The target is pig large ribosomal subunit protein uL29.

Target sequence (residues named without a prefix): MAKIKARDLRGKKKEELLKQLEDLKVELSQLRVAKVTGGAASKLSKIRVVRKSIARVLTVINQTQKENLRKFYKGKKYKPLDLRPKKTRAMRRRLNKHEENLKTKKQQRKERLYPLRKFAVKA

Starting antibody Fv (heavy chain H:, light chain L:, each numbered sequentially): VH: EVQLVQSGAEVKKPGSSVKVSCKASGGSFSDLVVSWVRQAPGQGLEWMGVIDPKFGAYNYAQKFQGRVTITADESTSTAYMELSSLRSEDTAVYYCARLQDDDTGSYIEYWGQGTLVTVSS VL: NFMLTQPHSVSESPGKTVTISCTRSSGDIEEYFVQWYQQRPGSAPTTVIYEYDRRASGVPDRFSGSIDSSSNSASLTISGLKTEDEADYYCQSGDDKKPARVFGGGTKLTVL

This is the structural model for those sequences.
């Protein structure tokens, strides 16, 4: 069985992905049973491949759902928390370029003192 | 440590049915593939069937097709084997076994303690 | 259908080496994994060897498995025999065409 790559899945409709997921689950179940009852040793190595393929299909399904929900909430004032971009606390508090001019004089001096690490290497 | 605990010994009359249970203690092994194996007194091991409790694939040994039903309840970590139309030659110790089938390279097979089923008039 | 044939019994002295054979009647031994089980009296079986030659967890190094394609057989070898090795031993294998978990007839090992 050829490995399923995520890029090969991203163009598919959710219905196609769910069908593919069910087919993979049936295959995994048959392989798990075959491991107990006996099957060709070479076929049993497919258990790992099929498990990884299932994980990739689920990942694509979740990414597609997030993309569709982002389109639905585009421009809306209040988004569910799981659709907001994940940023560090510092990144969420980071102001845009206009708002950087609102930094204190103390903060500006601190940034001047420590950016020189790149210039020190060049000097 | 994982233990498989089977239901207690049973004495049955010919023509009746028996249902043996097999519960995993210690939690998260409810989805392991379950196999049933029996052993008549003084005899070898004889496979009866297998079920995947998570996805439902199953297989029965040809000898028992039509008489055996193997089921599993994933929510309780319990598997069942029911054998109908019992005969005296069905007197045996019935074992459940669960195979850990992950691909980490470990082959771990857990066996229950066995359940003696005696079929006599 | 296929059968796995084992000797009915084997015996050997403590400290010696014994080999238990398991011959497959049809299909190639190389295609279908062989497991070996130990069963002491009054106890459930336990796995000693899986996938031809891999030892289960906790099994001593003196247990080893092998296959021989020319005789279409698998072997369990126990070196440095100890009295606690006295048990029944079963091989097990399968088949794609008619799925079945097939056990050998079992071999009683006596350590004299």
């Amino acid at each position: 069985m050829a490995k399923i790559k995520a890029r090969d899945l991203r163009g598919k409709k959710k219905e196609e992905l769910l069908k593919q997921l069910e087919d993979l689950k049936v295959e995994l179940s048959q392989l798990r049973v075959a491991k107990v009852t006996g099957g060709a040793a070479s076929k049993l190595s497919k258990i790992r491949v099929v498990r990884k393929s299932i994980a990739r299909v689920l990942t694509v399904i979740n990414q597609t759902q997030k993309e569709n929900l982002r389109k639905f909430y585009k421009g809306k004032k209040y988004k569910p928390l799981d659709l907001r971009p994940k940023k560090t606390r510092a990144m969420r508090r980071r102001l845009n370029k206009h708002e950087e001019n609102l930094k204190t004089k103390k903060q500006q001096r601190k940034e001047r003192l420590y950016p020189l690490r790149k210039f020190a290497v060049k000097a | 440590e994982v233990q498989l605990v089977q239901s207690g010994a049973e004495v049955k009359k010919p023509g009746s049915s028996v249902k043996v249970s097999c519960k995993a203690s210690g939690g998260s092994f409810s989805d392991l593939v379950v196999s049933w194996v029996r052993q008549a007194p003084g005899q070898g091991l004889e496979w009866m069937g297998v079920i995947d409790p998570k996805f439902g694939a199953y297989n029965y040994a040809q000898k028992f097709q039509g008489r055996v039903t193997i089921t599993a309840d994933e929510s309780t970590s319990t598997a069942y084997m029911e054998l109908s139309s019992l005969r005296s030659e069905d007197t045996a110790v019935y074992y459940c076994a669960r195979l850990q089938d992950d691909d980490t390279g470990s082959y771990i097979e857990y066996w229950g303690q066995g359940t003696l089923v005696t079929v006599s008039s | 259908n296929f059968m796995l044939t084992q000797p009915h019994s084997v015996s050997e002295s403590p400290g010696k080496t014994v080999t238990i054979s398991c011959t497959r009647s049809s299909g190639d031994i190389e295609e279908y994994f062989v497991q070996w089980y130990q069963q002491r009296p009054g106890s459930a079986p336990t796995t000693v060897i899986y996938e031809y030659d891999r030892r289960a967890s906790g099994v001593p190094d003196r247990f080893s498995g092998s296959i021989d394609s020319s005789s279409n057989s698998a072997s369990l070898t126990i070196s440095g025999l100890k009295t606690e090795d006295e048990a029944d031993y079963y091989c097990q294998s399968g088949d794609d065409k008619k799925p079945a978990r097939v056990f050998g007839g079992g071999t009683k090992l006596t350590v004299l």

All structures and effects on binding here are computed by a model rather than measured.

## Mutant 1

In the starting design, the first reference, H:F55 rests against target K25, L28 and S29, H:D101 salt-bridges R32 and R51, and L:G94 grazes T37 and G38. Do F to H at position H:55, D to E at H:101 and G to N at L:94 reduce predicted binding?

Result: Yes, they reduce it. The model cannot place the antibody reliably, so no contacts explain the loss.

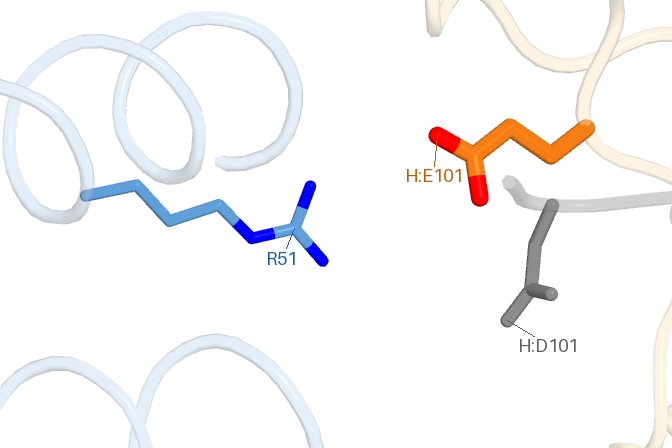
D to E at H:101 near target R51, with the old side chain overlaid in gray, the new one in orange and the target in blue. These views use one predicted model apiece and draw its polar contacts as dashes; some don't hold up in repeat predictions, and the text doesn't count them.

## Mutant 2

H:D52 hydrogen-bonds to S29 and salt-bridges R32, H:F55 contacts K25, L28 and S29, and L:P99 brushes T37. How does predicted affinity respond to D to L at position H:52, F to H at H:55 and P to D at L:99?

Result: Predicted affinity falls. Leucine cannot make aspartate's polar bonds, but without a dependable structure the cause stays open.

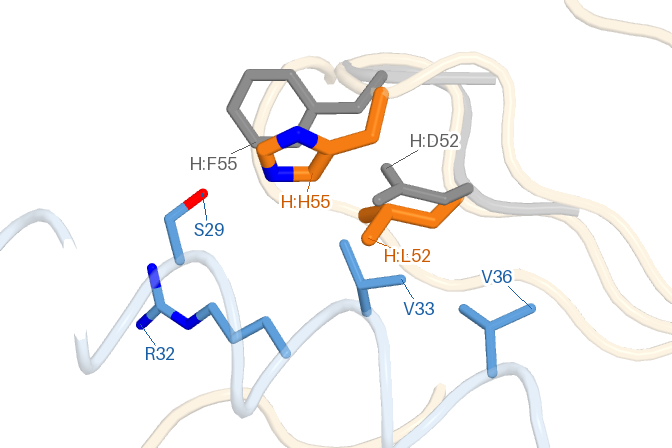
D to L at H:52 and F to H at H:55, with target S29, R32, V33 and V36.

## Mutant 3

H:V33 lies against R32 and V36, H:F55 meets K25, L28 and S29, and H:D101 pairs with R32 and R51. With V to I at position H:33, F to H at H:55 and D to E at H:101, would predicted binding suffer?

Result: No, it would improve, and this becomes the reference. H:I33 keeps both partners, H:H55 retains S29, H:E101 bridges only R51, and H:Y107 gains a hydrogen bond to R32. Mutant 1 shares two of these edits, suggesting that the larger isoleucine, keeping L:G94, or both make the difference.

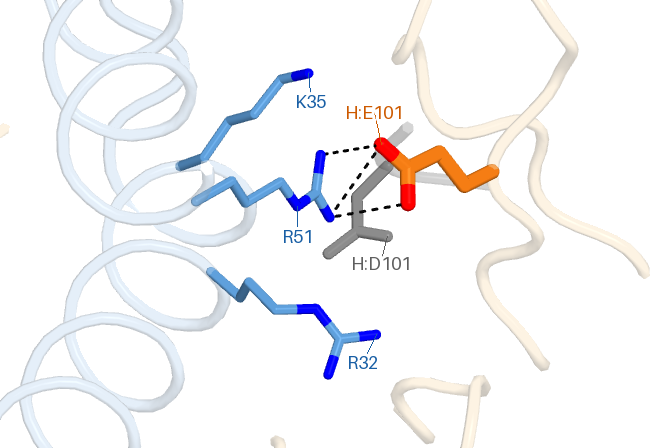
D to E at H:101, with target R32, K35 and R51.

## Mutant 4

H:D102 has no steady partner, while H:S106 skims K35, L:G94 skims T37 and G38, and L:P99 skims T37. Would D to T at position H:102, S to G at H:106, G to N at L:94 and P to D at L:99 be a predicted upgrade?

Result: No, more of a wash, so the reference stays. H:T102 makes a backbone hydrogen bond with K35, and L:N94 bonds to the V36 backbone. Losses elsewhere, including the bridge from H:E101 to R51, may cancel these gains.

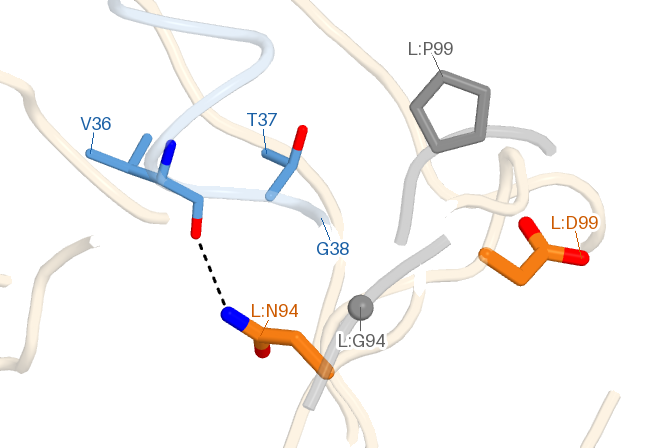
G to N at L:94 and P to D at L:99, with target V36, T37 and G38.

## Mutant 5

H:I33 contacts R32 and V36, L:F33 covers G39, and L:G94 grazes T37 and G38. With I to L at position H:33, F to Y at L:33 and G to S at L:94, would the modelled grip loosen?

Result: No, it stays about the same, and the reference stands. H:L33 keeps isoleucine's partners, as suits a similar hydrophobic residue. L:S94 bonds to the T37 backbone, perhaps offsetting the loss of the G39 contact and of L:D95's bond to T37.

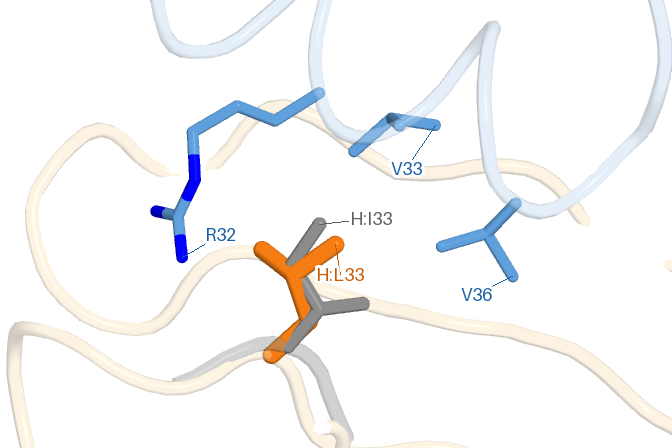
I to L at H:33, with target R32, V33 and V36.

## Mutant 6

L:R101 leans on V36 and T37, while H:G56 brushes S29, L:E31 brushes G39 and A40, and L:A100 brushes T37. Is a mutant with G to Q at position H:56, E to V at L:31, A to T at L:100 and R to F at L:101 predicted to bind worse?

Result: Yes, far worse. No trustworthy complex emerges, and none of the four edits can be singled out.

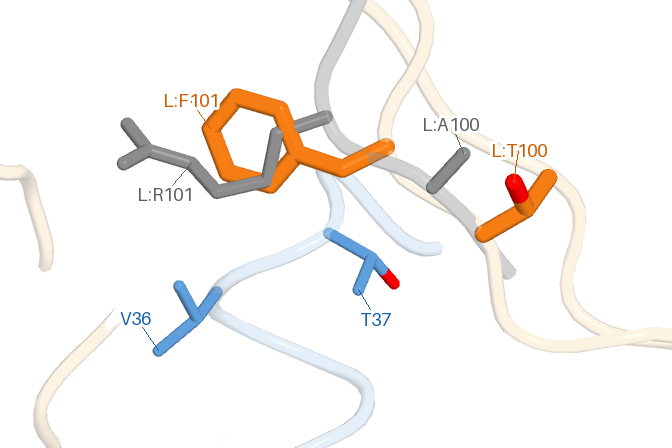
R to F at L:101 and A to T at L:100, with target V36 and T37.

## Mutant 7

H:L32 just reaches R32, H:I33 contacts R32 and V36, and L:F33 covers G39. Do L to Q at position H:32, I to D at H:33 and F to Y at L:33 reduce predicted binding?

Result: Yes, sharply, and the antibody's placement is uncertain. Mutant 5 tolerates the tyrosine, so suspicion falls on the heavy-chain edits. Burying a charge beside hydrophobic V36 could be costly.

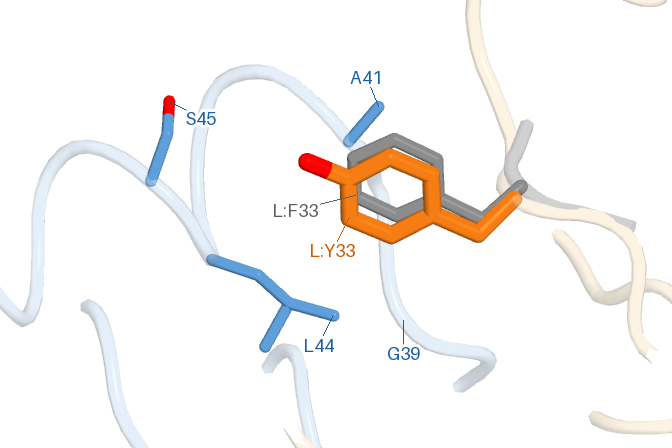
F to Y at L:33, with target G39, A41, L44 and S45.

## Mutant 8

H:D31 and L:D95 make backbone hydrogen bonds with R32 and T37 respectively, H:L99 rests on V36, and L:A100 grazes T37. What happens to predicted affinity with D to W at position H:31, L to Y at H:99, D to H at L:95 and A to D at L:100?

Result: Predicted affinity falls. All four side chains grow, so crowding is possible, but there is no reliable structure to confirm it.

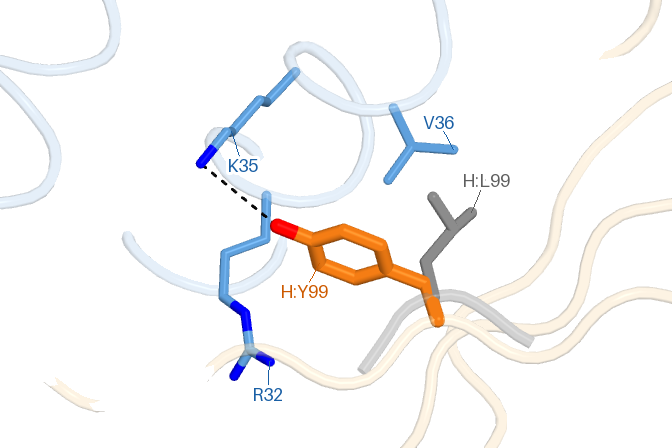
L to Y at H:99, with target R32, K35 and V36.

## Mutant 9

H:I33 sits against R32 and V36, H:G56 skims S29, and L:F33 covers G39. If I to W at position H:33, G to H at H:56 and F to H at L:33 were made, would predicted binding suffer?

Result: Yes, severely, with no clear binding arrangement. Tryptophan may be too bulky here. Mutant 6 also replaces H:G56 and drops steeply, so this loop may need glycine's flexibility.

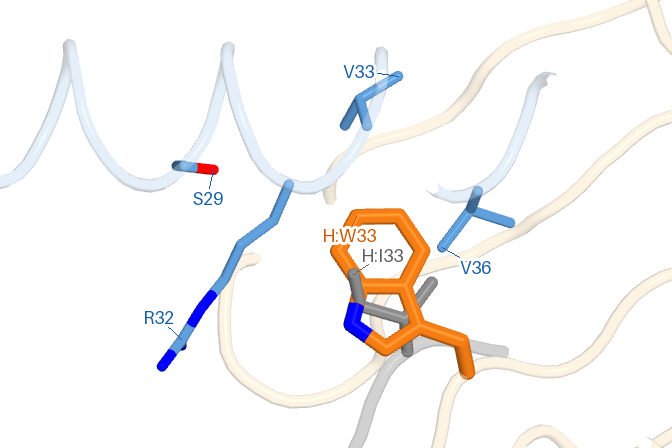
I to W at H:33, with target S29, R32, V33 and V36.

## Mutant 10

H:I33 contacts R32 and V36, H:D52 bonds to S29 and R32, and H:E101 bridges R51. Suppose I to Q at position H:33, D to L at H:52 and E to Y at H:101 are swapped in. Is that a predicted upgrade?

Result: No, a downgrade. The new contacts are unresolved, though removing two acids near target arginines while putting a polar group beside V36 may contribute.

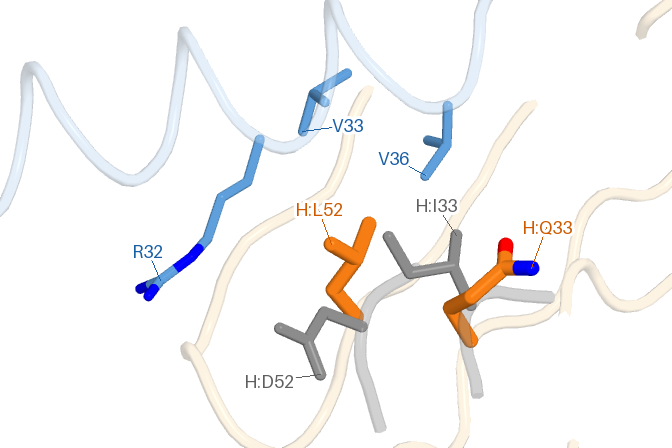
D to L at H:52 and I to Q at H:33, with target R32, V33 and V36.

## Mutant 11

H:I33 meets R32 and V36, L:F33 covers G39, and L:D95 bonds backbone to backbone with T37. With I to F at position H:33, F to L at L:33 and D to Q at L:95, would the antibody lose grip in the model?

Result: Yes, its predicted grip loosens. The complex is too uncertain to show which edit is responsible.

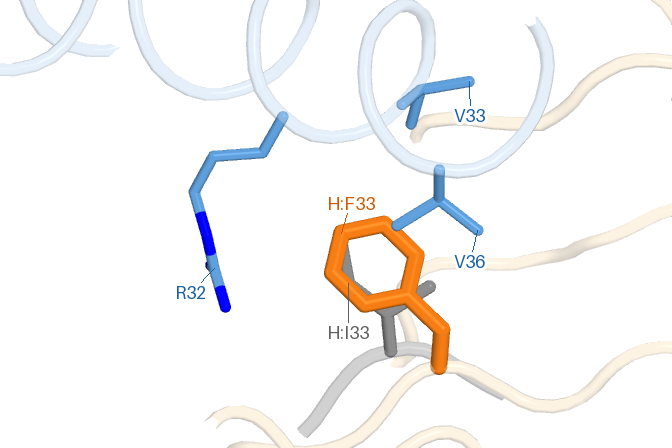
I to F at H:33, with target R32, V33 and V36.

## Mutant 12

H:A57 touches S29, Q30 and V33, H:Y107 hydrogen-bonds to R32 and lies against K35 and V36, and L:D95 bonds to the T37 backbone. Is a mutant with A to S at position H:57, Y to F at H:107 and D to Y at L:95 expected to bind worse?

Result: No, about equally, and the reference is kept. H:S57 hydrogen-bonds to S29, H:F107 contacts the same three residues without a hydroxyl, and L:Y95 moves the backbone bond to G38. These look like even trades.

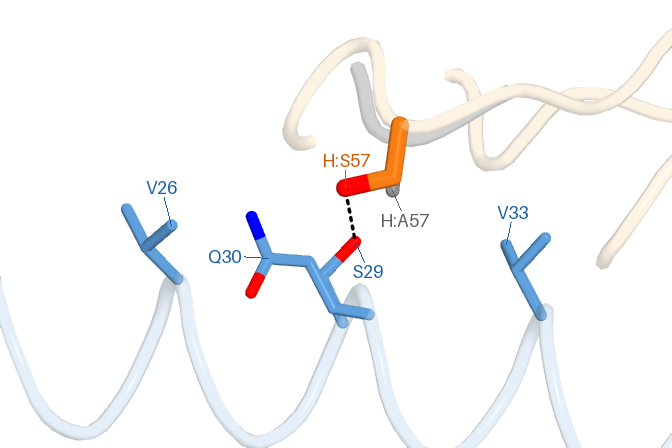
A to S at H:57, with target V26, S29, Q30 and V33.

## Mutant 13

H:A57 touches S29, Q30 and V33, H:Y107 engages R32, K35 and V36, and L:R101 leans on V36 and T37. Do A to M at position H:57, Y to E at H:107 and R to T at L:101 reduce predicted binding?

Result: Yes, slightly. H:E107 bridges R32 and R51, and L:T101 bonds to the V36 backbone, but H:M57 loses V33, H:I33 loses V36 and H:D52 loses its R32 bridge. The added charge pairs apparently do not repay these losses.

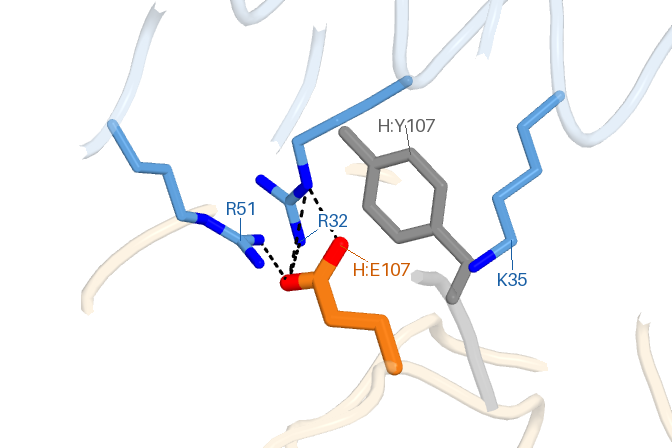
Y to E at H:107, with target R32, K35 and R51.

## Mutant 14

H:Y58 grazes V33, L:A100 grazes T37, and L:R101 rests on V36 and T37. How does predicted affinity change with Y to F at position H:58, A to Y at L:100 and R to Y at L:101?

Result: Predicted affinity falls. Two adjacent tyrosines might crowd T37, but the model offers no dependable contacts to check.

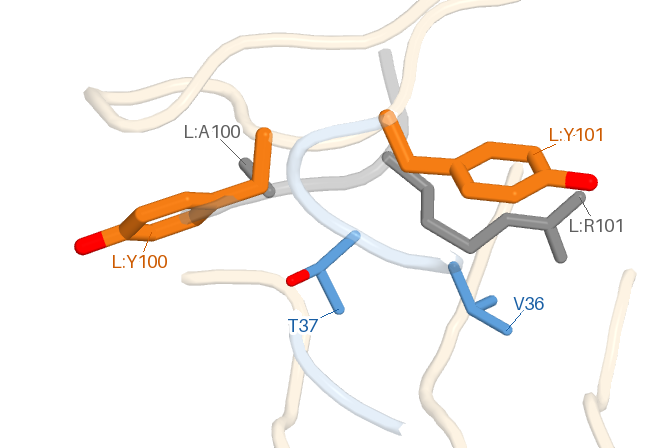
R to Y at L:101 and A to Y at L:100, with target V36 and T37.

## Mutant 15

H:L32 brushes R32, H:A57 touches S29, Q30 and V33, and L:P99 brushes T37. With L to F at position H:32, A to V at H:57 and P to M at L:99, would predicted binding suffer?

Result: No, it would hold about steady, leaving the reference unchanged. H:F32 finds no lasting partner, and L:M99 reaches V33 as H:V57 lets it go. The extra bulk seems only to redistribute contacts.

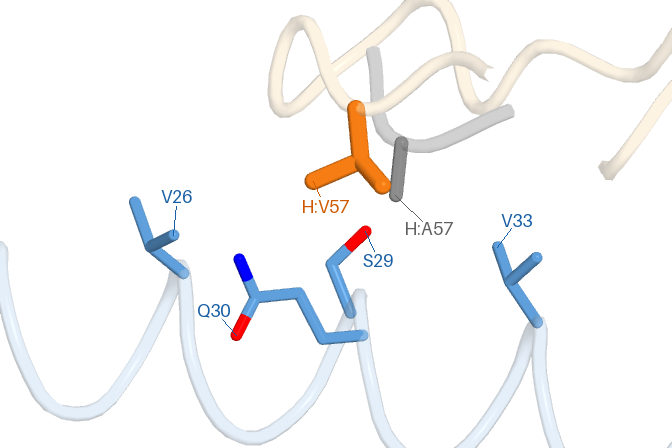
A to V at H:57, with target V26, S29, Q30 and V33.

## Mutant 16

Only faint contacts link H:S106 to K35, L:G94 to T37 and G38, and L:A100 to T37. Would S to G at position H:106, G to N at L:94 and A to E at L:100 be a predicted upgrade?

Result: Yes, an upgrade, and the new reference. L:N94 hydrogen-bonds to the V36 and G38 backbones and rests on T37, while L:E31 and L:Y32 gain contacts along G38 to A40. The other two edited residues make little or no contact. The amide plausibly suits this exposed backbone, but mutants 1 and 4 carry it without a gain, so its company seems to matter.

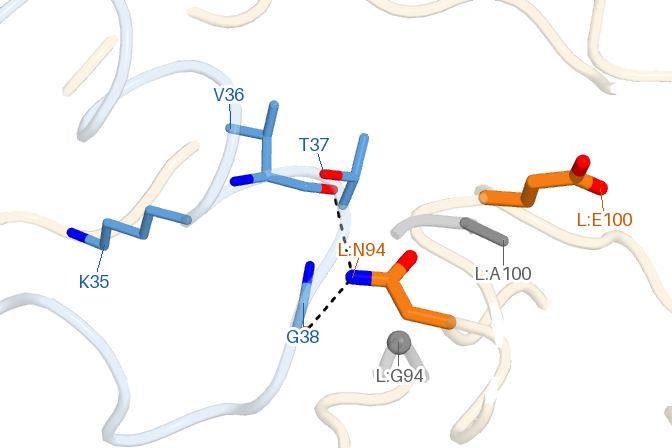
G to N at L:94 and A to E at L:100, with target K35, V36, T37 and G38.

## Mutant 17

H:I33 contacts R32 and V36, H:D52 bonds to S29 and R32, L:P99 skims T37, and L:R101 touches T37 and bonds to the V36 backbone. With I to F at position H:33, D to L at H:52, P to D at L:99 and R to F at L:101, would the modelled grip loosen?

Result: No, it tightens slightly, making this the reference. The antibody shifts on the target. H:F33 spans R32, V33 and V36, H:L52 meets S29, and L:F101 rests on T37. L:D99 salt-bridges K43 and makes a backbone bond with T37, while H:D31 now bridges R32. Each edit also appears in an earlier losing mutant, so the gain probably depends on the combination and the new placement.

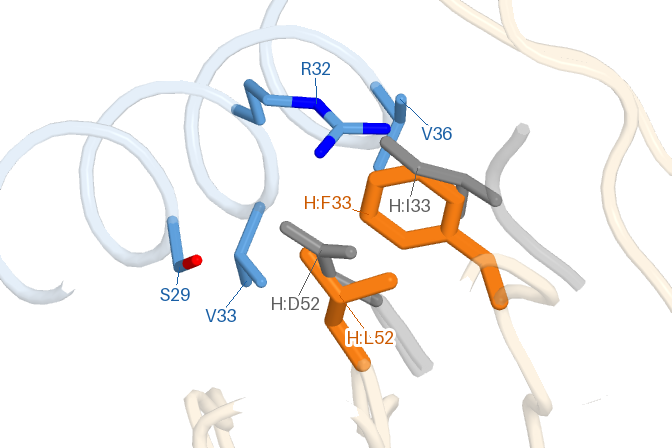
I to F at H:33 and D to L at H:52, with target S29, R32, V33 and V36.

## What the target wants

Mutant 17 is the best design overall, building on mutants 3 and 16. It is predicted to bind far better than the start, with moderate confidence in its interface.

Final sequence: VH: EVQLVQSGAEVKKPGSSVKVSCKASGGSFSDLFVSWVRQAPGQGLEWMGVILPKHGAYNYAQKFQGRVTITADESTSTAYMELSSLRSEDTAVYYCARLQEDDTGGYIEYWGQGTLVTVSS VL: NFMLTQPHSVSESPGKTVTISCTRSSGDIEEYFVQWYQQRPGSAPTTVIYEYDRRASGVPDRFSGSIDSSSNSASLTISGLKTEDEADYYCQSNDDKKDEFVFGGGTKLTVL

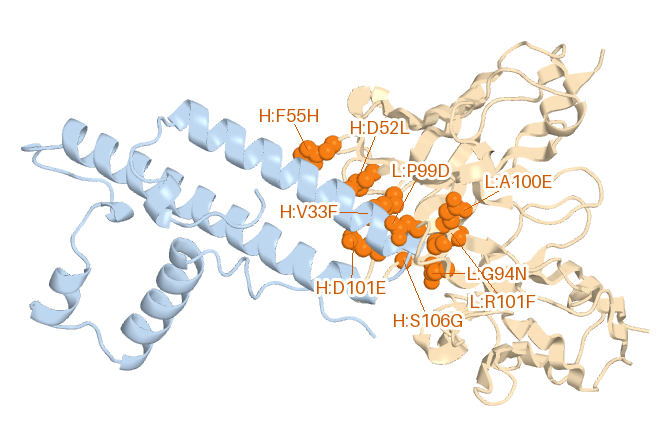
The final complex, with the target pale blue, the binder pale orange and side chains that differ from the start as orange spheres.

The predictions favor hydrophobic cover for the helical patch of V33, V36 and T37, supplied by H:F33, H:W47, H:V50, H:L99 and L:F101. At H:33, isoleucine and leucine fare alike, while phenylalanine depends on context. Further along the helix, H:L52, H:H55 and H:A57 surround S29, with the histidine adding a hydrogen bond.

Around that patch, they favor acids facing the target's basic residues: H:D31 at R32, H:E101 at R32 and K35, and L:D99 at K43. They also favor a hydrogen-bonding side chain such as L:N94 against the backbone from V36 to G38, although extra polar bonds alone do not guarantee a gain.

The predictions lean against aspartate, glutamine or tryptophan at H:33, replacing H:G56, and paired tyrosines at L:100 and L:101. Because every mutant combines several edits, these preferences are inferences, and an edit from a losing combination can still belong in a better one.